User: The target is the polymerase beta nucleotidyltransferase domain-containing protein from Conservatibacter flavescens, possibly just one domain: MMFGLTQRVIDKINTVFMAYPEVEKVIIYGSRAKGTFREGSDIDLAMIGEHLNENLRSRIYWQLDDLDTPYLFDLSLLSSITNEKLIADIKRDGQPFYIKNKENE

The starting antibody Fv is: VH: QVQLQQSGAELVRPGTSVKVSCKASGYTSTYFFIEWIKQRPGQGLEWIGVILMYGAGANYNEKFRVKATLTADKSSSTAYMQLSSLTSDDSAVYFCARDNLAYWGQGTLVTVSA VL: DIVMTQAAPSVPVTPGESVSISCRSSKSLLDDDGVLNLFWFLQRPGQSPQVLIYRASNRASGVPDRFSGSGSGTAFTLRISRVEAEDVGVYYCMQNTETPDTFGSGTRLEIK

In silico complex, binder last:
Amino acid sequence: MMFGLTQRVIDKINTVFMAYPEVEKVIIYGSRAKGTFREGSDIDLAMIGEHLNENLRSRIYWQLDDLDTPYLFDLSLLSSITNEKLIADIKRDGQPFYIKNKENE
Amino acid sequence: QVQLQQSGAELVRPGTSVKVSCKASGYTSTYFFIEWIKQRPGQGLEWIGVILMYGAGANYNEKFRVKATLTADKSSSTAYMQLSSLTSDDSAVYFCARDNLAYWGQGTLVTVSA
Amino acid sequence: DIVMTQAAPSVPVTPGESVSISCRSSKSLLDDDGVLNLFWFLQRPGQSPQVLIYRASNRASGVPDRFSGSGSGTAFTLRISRVEAEDVGVYYCMQNTETPDTFGSGTRLEIK
Repeated sequence: MMFGLTQRVIDKINTVFMAYPEVEKVIIYGSRAKGTFREGSDIDLAMIGEHLNENLRSRIYWQLDDLDTPYLFDLSLLSSITNEKLIADIKRDGQPFYIKNKENE
Repeated sequence: QVQLQQSGAELVRPGTSVKVSCKASGYTSTYFFIEWIKQRPGQGLEWIGVILMYGAGANYNEKFRVKATLTADKSSSTAYMQLSSLTSDDSAVYFCARDNLAYWGQGTLVTVSA
Repeated sequence: DIVMTQAAPSVPVTPGESVSISCRSSKSLLDDDGVLNLFWFLQRPGQSPQVLIYRASNRASGVPDRFSGSGSGTAFTLRISRVEAEDVGVYYCMQNTETPDTFGSGTRLEIK
């Protein structure tokens, strides 16, 4: 288990990202990235991609929400985050969750 | 493993600008942020700021907001720091680092001399 | 800005003995999740700093277990048991709880 999530849950989430070539990387942050999560903690994700926009973020969010998992998602575009504290938290605590075309791992 | 390779030493005149580079190579799956740190000879460490490699902008220590400009070129995995209006107080070794200062470059000596 | 204070500019030690290095912060380094965001670094002569301890008490990869960190809130200690010649250098504490990241002034470990 990584981030308090089973591999099955992680695979379901990444299957959604794989359908969108605009998604280059995804960072997990918050309690699950820090190891301080509880069973019901949200899955906090920030997407990286040059061609991502709010319309794509919204589509991806609803596909994640529609997955057969008990989790709530917080999905953002890293480039759109302007809150200085949130940026500092992501820098401090963020970890890689998904990388497009990952071949050497 | 993970390597941060910085550009070579600089000898520059007061009032000019200098640009230091920091290239990341090796295993880069966690590479999102490059931080910059100043160390004057025989003195402590000062955090300058951080650049977001795959996003917008940089965050600066207020002390350096005018002095330093951080940029990045994601296609070459290279971060840059430009120091402007150089004075003798800017003579220092400048480090880049990543992963919450877990990996440091070798440092770049900048000497400002009339 | 959070001020990090290392009151001792240097600490002499005989090889094989133990030493403690202290650091204080002007503000609690405990974040909203109860994590202490305090780091210890060693800078050996002519080298870049290397991380020794993160989150106040966790050893970084490859750091010998004779290095240990402790502390709470605003007061922190790095302990080095069985000091070796290679431990010579300047030790810095650092916080990244609030921007900007800030460092202590450093404590030089000297073999006497």

Where does it sit?

Model: Binding is assessed throughout from computed models of the complex, with nothing measured. Numbering is sequential along each chain. HC and LC mark the antibody's heavy and light chains, and unmarked residues are the target's.

The heavy chain covers target K25, I48, I87 and I90, while the light chain reaches K34 and T36. Both converge on helical K91 and R92.

User: HC Y27 hydrogen-bonds to E105, and HC G55 grazes S79. Would HC Y27H with HC G55F make predicted binding worse or better?

Model: Neither, so the starting antibody remains the working design. HC F55 rests against I48 and S79, but HC H27 has no stable contact and HC F32 leaves I27 and I48. Gains and losses may cancel.

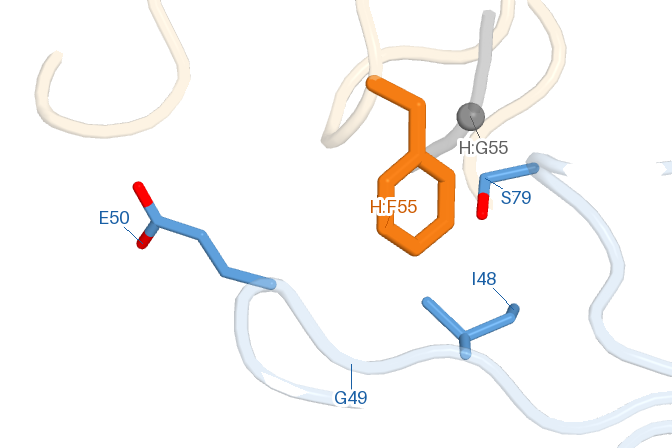
HC G55F near target I48, E50 and S79, with the old side chain gray, the new one orange and target residues blue. Throughout, dashed lines are the polar contacts of just the one model drawn; the text goes by what most predictions agree on, which may be fewer bonds.

User: LC T97, in CDR-L3, brushes R92. Would LC T97L disrupt modelled binding?

Model: Yes, it weakens, and the substitution is dropped. Leucine also only brushes R92, so the contacts offer no explanation.

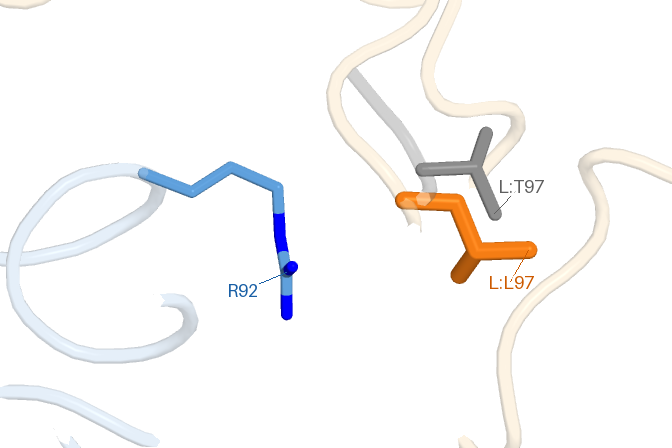
LC T97L beside target R92.

User: LC D33, in CDR-L1, lies against K34 and T36 and salt-bridges K34. Is LC D33H a predicted gain, loss or neutral?

Model: A loss, so aspartate stays. Histidine touches both residues but forms no salt bridge, and other contacts disappear, including the hydrogen bond from LC R55 to the K34 backbone. The lysine probably favors a negatively charged partner.

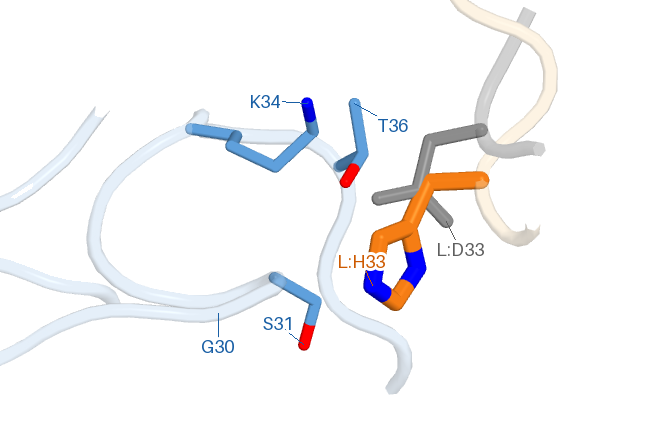
LC D33H beside target K34 and T36.

User: HC Y54 hydrogen-bonds to K25 and contacts I48, while LC T97 and LC T99 skim R92 and A88. True or false: combining HC Y54A, LC T97L and LC T99V loosens predicted binding.

Model: False; it is roughly equal, and nothing is carried forward. The pose shifts. HC A54 retains only K25, and LC L97 makes glancing contacts. LC V99 nestles against E84, I87, A88 and K91, with a backbone hydrogen bond to E84, perhaps compensating for the missing tyrosine.

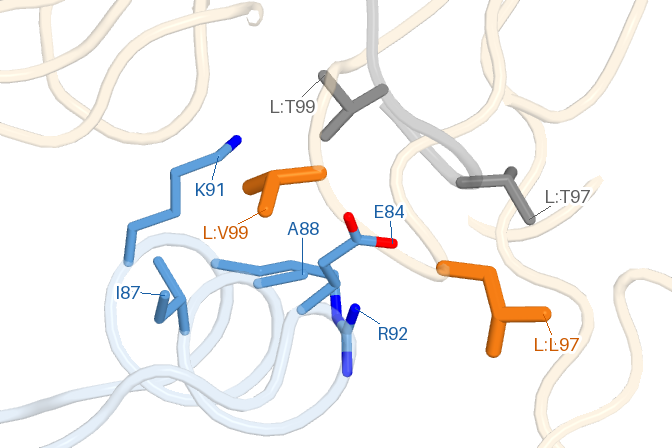
LC T99V and LC T97L near target E84, I87, A88, K91 and R92.

User: HC Y31, in CDR-H1, just reaches K25. Is the HC Y31F variant expected to bind worse?

Model: No, better, and it becomes the working design. Phenylalanine lacks the hydroxyl and makes no lasting target contact, leaving the improvement unexplained.

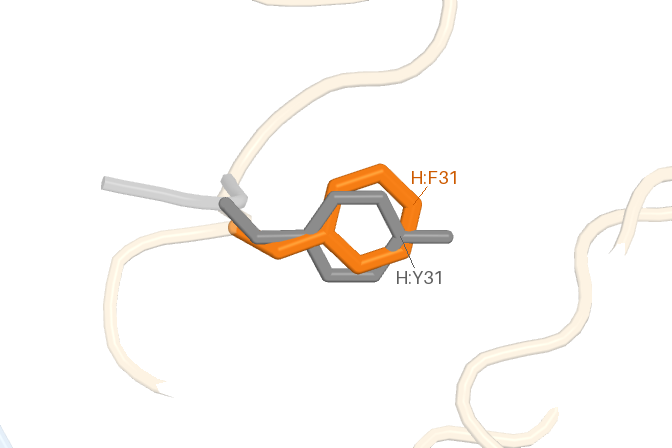
HC Y31F, with no target residue close enough to draw.

User: HC S29 touches I99, and HC V50 touches K91. Are HC S29H and HC V50I likely to make the antibody stickier?

Model: No, the prediction is far less sticky, so both are discarded. Both contacts survive, and HC H29 adds a backbone hydrogen bond with K25, although HC F32 loses that lysine. Extra bulk beside K91 might be unwelcome, but neither substitution is tested alone.

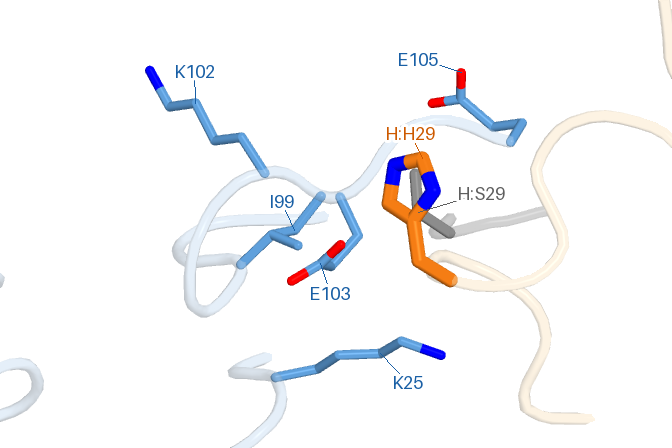
HC S29H near target K25 and I99.

User: LC N37 rests on R92, and LC T99 grazes A88. Would LC N37Y plus LC T99V worsen or improve computed binding?

Model: They improve it, and both join the working design. LC Y37 lies against R92 and D93 and hydrogen-bonds to each, while LC V99 still only grazes A88. LC D33 gains a hydrogen bond to T36, and LC T97 a backbone one with R92, though LC R55 loses a salt bridge to D93. Tyrosine's ring and hydroxyl plausibly suit this charged pair, but the credit cannot be divided.

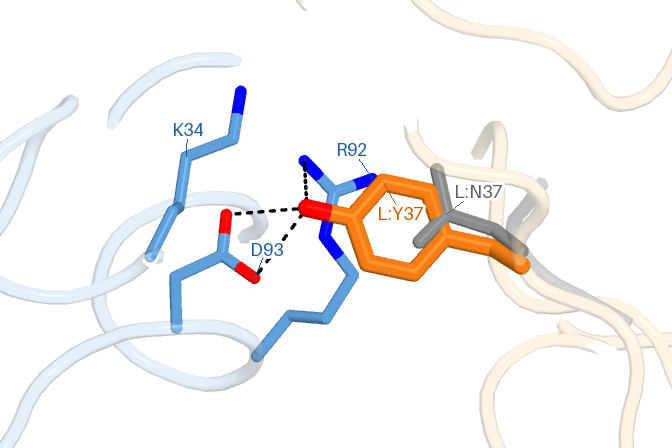
LC N37Y beside target K34, R92 and D93.

User: HC Y27 now skims E103 and N104, and LC V35 skims K34 and T36. Would HC Y27R with LC V35S disrupt predicted binding?

Model: No, it looks undisturbed, and the working design stands. HC R27 finds no steady partner despite the acidic tail of the target, and LC S35 only brushes K34. The pose shifts, trading CDR-H1 contacts for others, including a salt bridge from LC D31 to K85. Both positions seem peripheral.

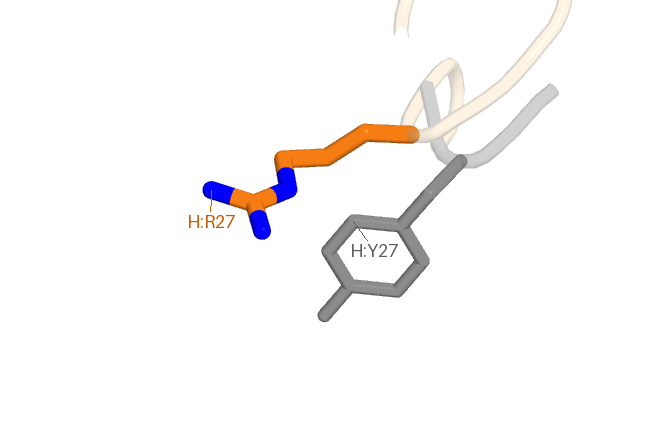
HC Y27R, with the old binder laid onto the new pose and no target residue close enough to draw.

User: HC N100, in CDR-H3, contacts R92, and LC D31 salt-bridges K34. Label HC N100W with LC D31Y as a predicted gain, loss or neutral.

Model: A large loss, and neither is kept. The complex cannot be placed reliably, so new contacts are unknown. Tryptophan may crowd the center of the interface, and tyrosine removes a charge facing K34; either could be responsible.

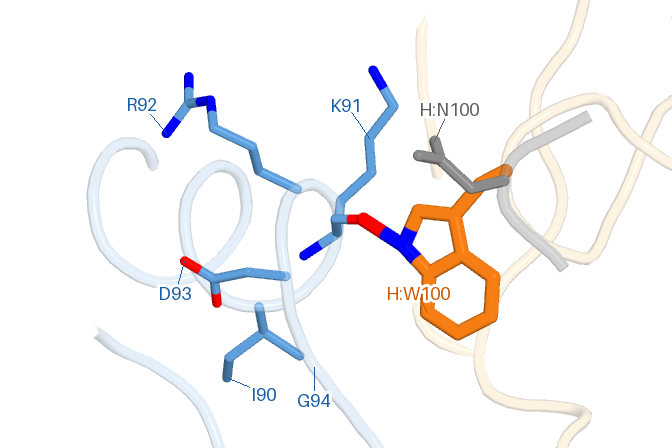
HC N100W near target K91, R92 and D93.

User: HC S29 has a backbone hydrogen bond with K25, LC D33 holds K34 and T36, and LC Y37 holds R92 and D93. True or false: HC S29D, LC D33T and LC Y37F together loosen modelled binding.

Model: True, by a wide margin, so all are dropped. HC D29 keeps the backbone bond. LC T33 hydrogen-bonds to K34 but loses the salt bridge and the bond to T36. LC F37 still touches R92 but, lacking a hydroxyl, forms neither hydrogen bond. These polar losses probably matter, though their shares are unknown.

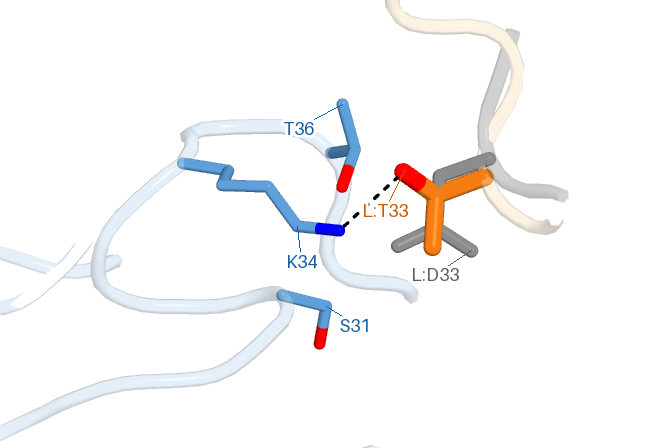
LC D33T beside target S31, K34 and T36.

User: HC Y27 lightly touches E103 and N104, and HC V50 sits against K91. Is the variant with HC Y27F and HC V50N predicted to bind worse?

Model: Yes, worse, and it is set aside. HC F27 has no stable contact, HC N50 still meets K91, and CDR-H1 loses contacts with K25, I27 and P96. Since other variants tolerate changes at HC 27, suspicion falls on asparagine, which may suit the lysine's hydrocarbon stem less than valine does.

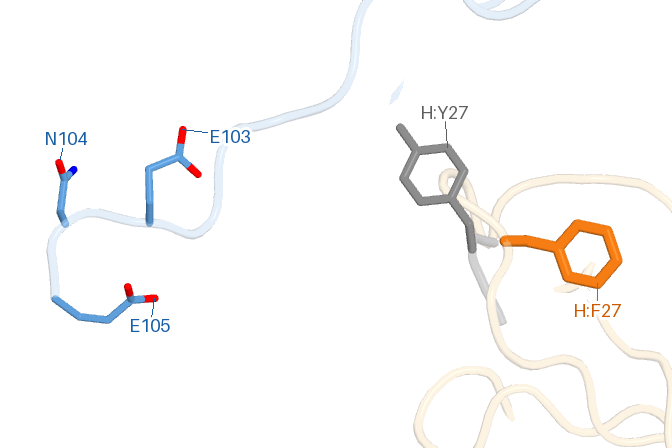
HC Y27F near target E103, N104 and E105.

User: HC F33 rests on I90 and K91, HC Y54 on K25 and I48, and LC D33 on K34 and T36. Are HC F33R, HC Y54F and LC D33T likely to increase stickiness?

Model: No, predicted binding is far weaker, and none is retained. In a shifted pose, HC R33 gives up nonpolar packing for hydrogen bonds to the backbone of K91 and G94. HC F54 hardly reaches its neighbors, and LC T33 has only a hydrogen bond to K34. HC K74 also approaches the like-charged K25. Adding positive charge and removing negative charge probably suits this lysine-rich face poorly.

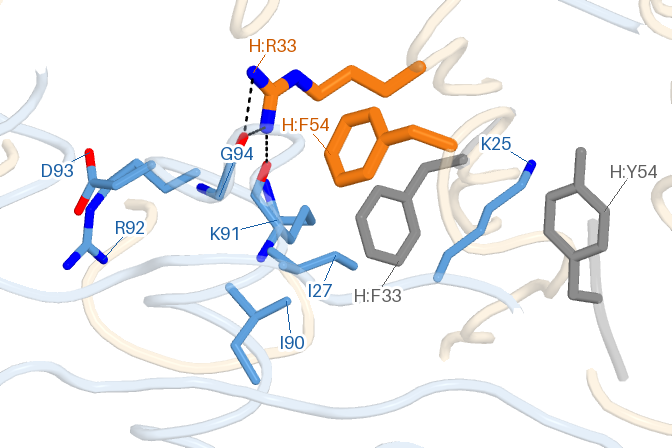
HC F33R and HC Y54F near target K25, I27, I90, K91 and G94.

User: HC T30 touches P96, and LC N96 contacts R92, with a backbone hydrogen bond. Would HC T30D plus LC N96V make computed binding worse or better?

Model: Worse, so the working design is unchanged. HC D30 exchanges P96 for a backbone hydrogen bond with K25, and LC V96 preserves the R92 contacts. The cost may be indirect: LC Y37 loses its hydrogen bond to R92, and HC K74 its salt bridge to E24.

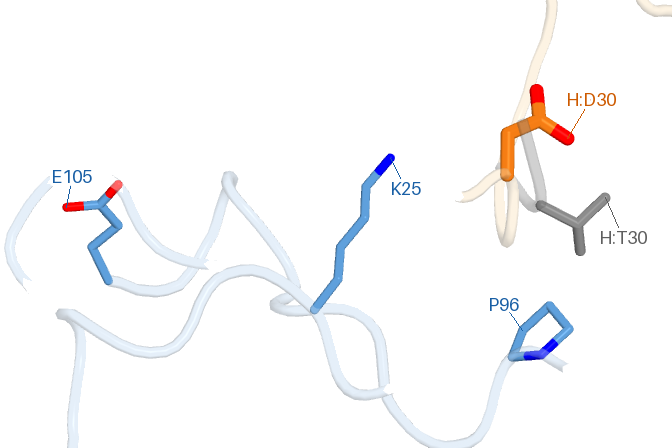
HC T30D near target K25, P96 and E105.

User: HC S29 has its backbone bond with K25. In CDR-H2, HC L52 meets L78, and HC Y54 meets K25 and I48. Would HC S29F, HC L52V and HC Y54I disrupt predicted binding?

Model: No, they enhance it, and all enter the working design. The pose shifts, and HC I54 fits against I48, E50, L78 and S79. HC V52 keeps L78, while HC F29 has no steady contact. HC F31 now engages E24 and K25 as HC F32 leaves K25. Compact branched side chains may fit the I48 and L78 patch well, though no single substitution can be credited.

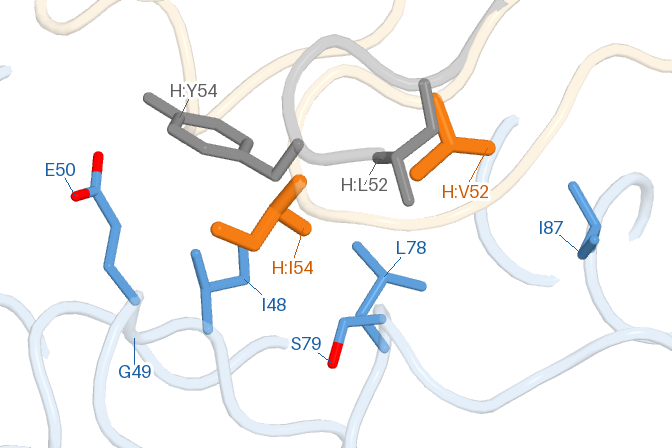
HC Y54I and HC L52V near target I48, E50, L78 and S79, with the old binder laid onto the new pose.

User: HC I54 contacts I48, E50, L78 and S79. Is HC I54G a predicted gain, loss or neutral?

Model: A loss, so isoleucine stays. Glycine merely brushes S79, and HC F31 loses E24 and K25, although HC F32 reaches I48. In this pose, isoleucine seems to fill the patch and support neighboring contacts. The earlier alanine was tolerated, but in a different background.

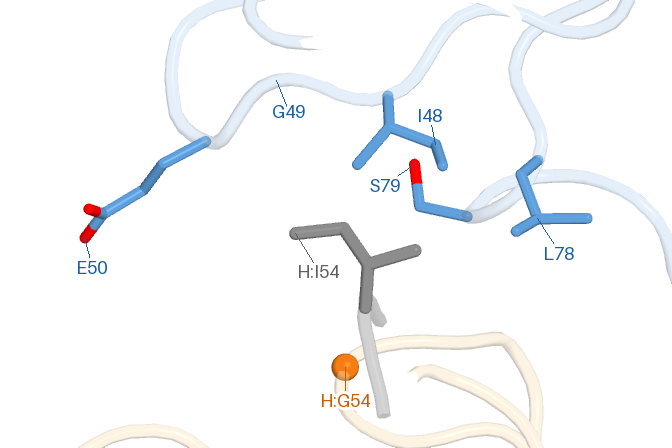
HC I54G near target I48, E50, L78 and S79.

User: Which design comes out best overall?

Model: The one carrying HC S29F, HC Y31F, HC L52V, HC Y54I, LC N37Y and LC T99V. Its modelled interface is confident, and it is predicted to bind far better than the start: VH: QVQLQQSGAELVRPGTSVKVSCKASGYTFTFFFIEWIKQRPGQGLEWIGVIVMIGAGANYNEKFRVKATLTADKSSSTAYMQLSSLTSDDSAVYFCARDNLAYWGQGTLVTVSA VL: DIVMTQAAPSVPVTPGESVSISCRSSKSLLDDDGVLYLFWFLQRPGQSPQVLIYRASNRASGVPDRFSGSGSGTAFTLRISRVEAEDVGVYYCMQNTEVPDTFGSGTRLEIK

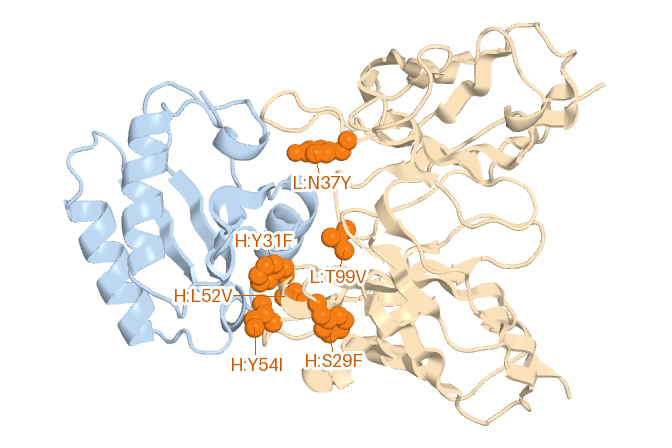
The whole final complex, with the target pale blue, the binder pale orange and side chains that differ from the start as orange spheres.

User: What does this target want from a binder?

Model: The predictions favor acidic partners for its lysines: LC D31 and LC D33 at K34, and HC E35 and LC D101 at K91. Around R92, they favor small polar HC N100 and LC N96, plus LC Y37, whose ring and hydroxyl serve R92 and D93.

Nonpolar side chains carry the rest: HC F33 at L78, I90 and K91, HC V50 at K91, branched HC V52 and HC I54 at the I48 and L78 patch, and HC F31 by E24 and K25.

The clearest things to avoid are histidine at LC 33, glycine at HC 54 and leucine at LC 97 on its own. Combined substitutions also caution, less certainly, against bulk at HC 100, arginine at HC 33, replacing HC V50, and removing the LC Y37 hydroxyl or either acid facing K34.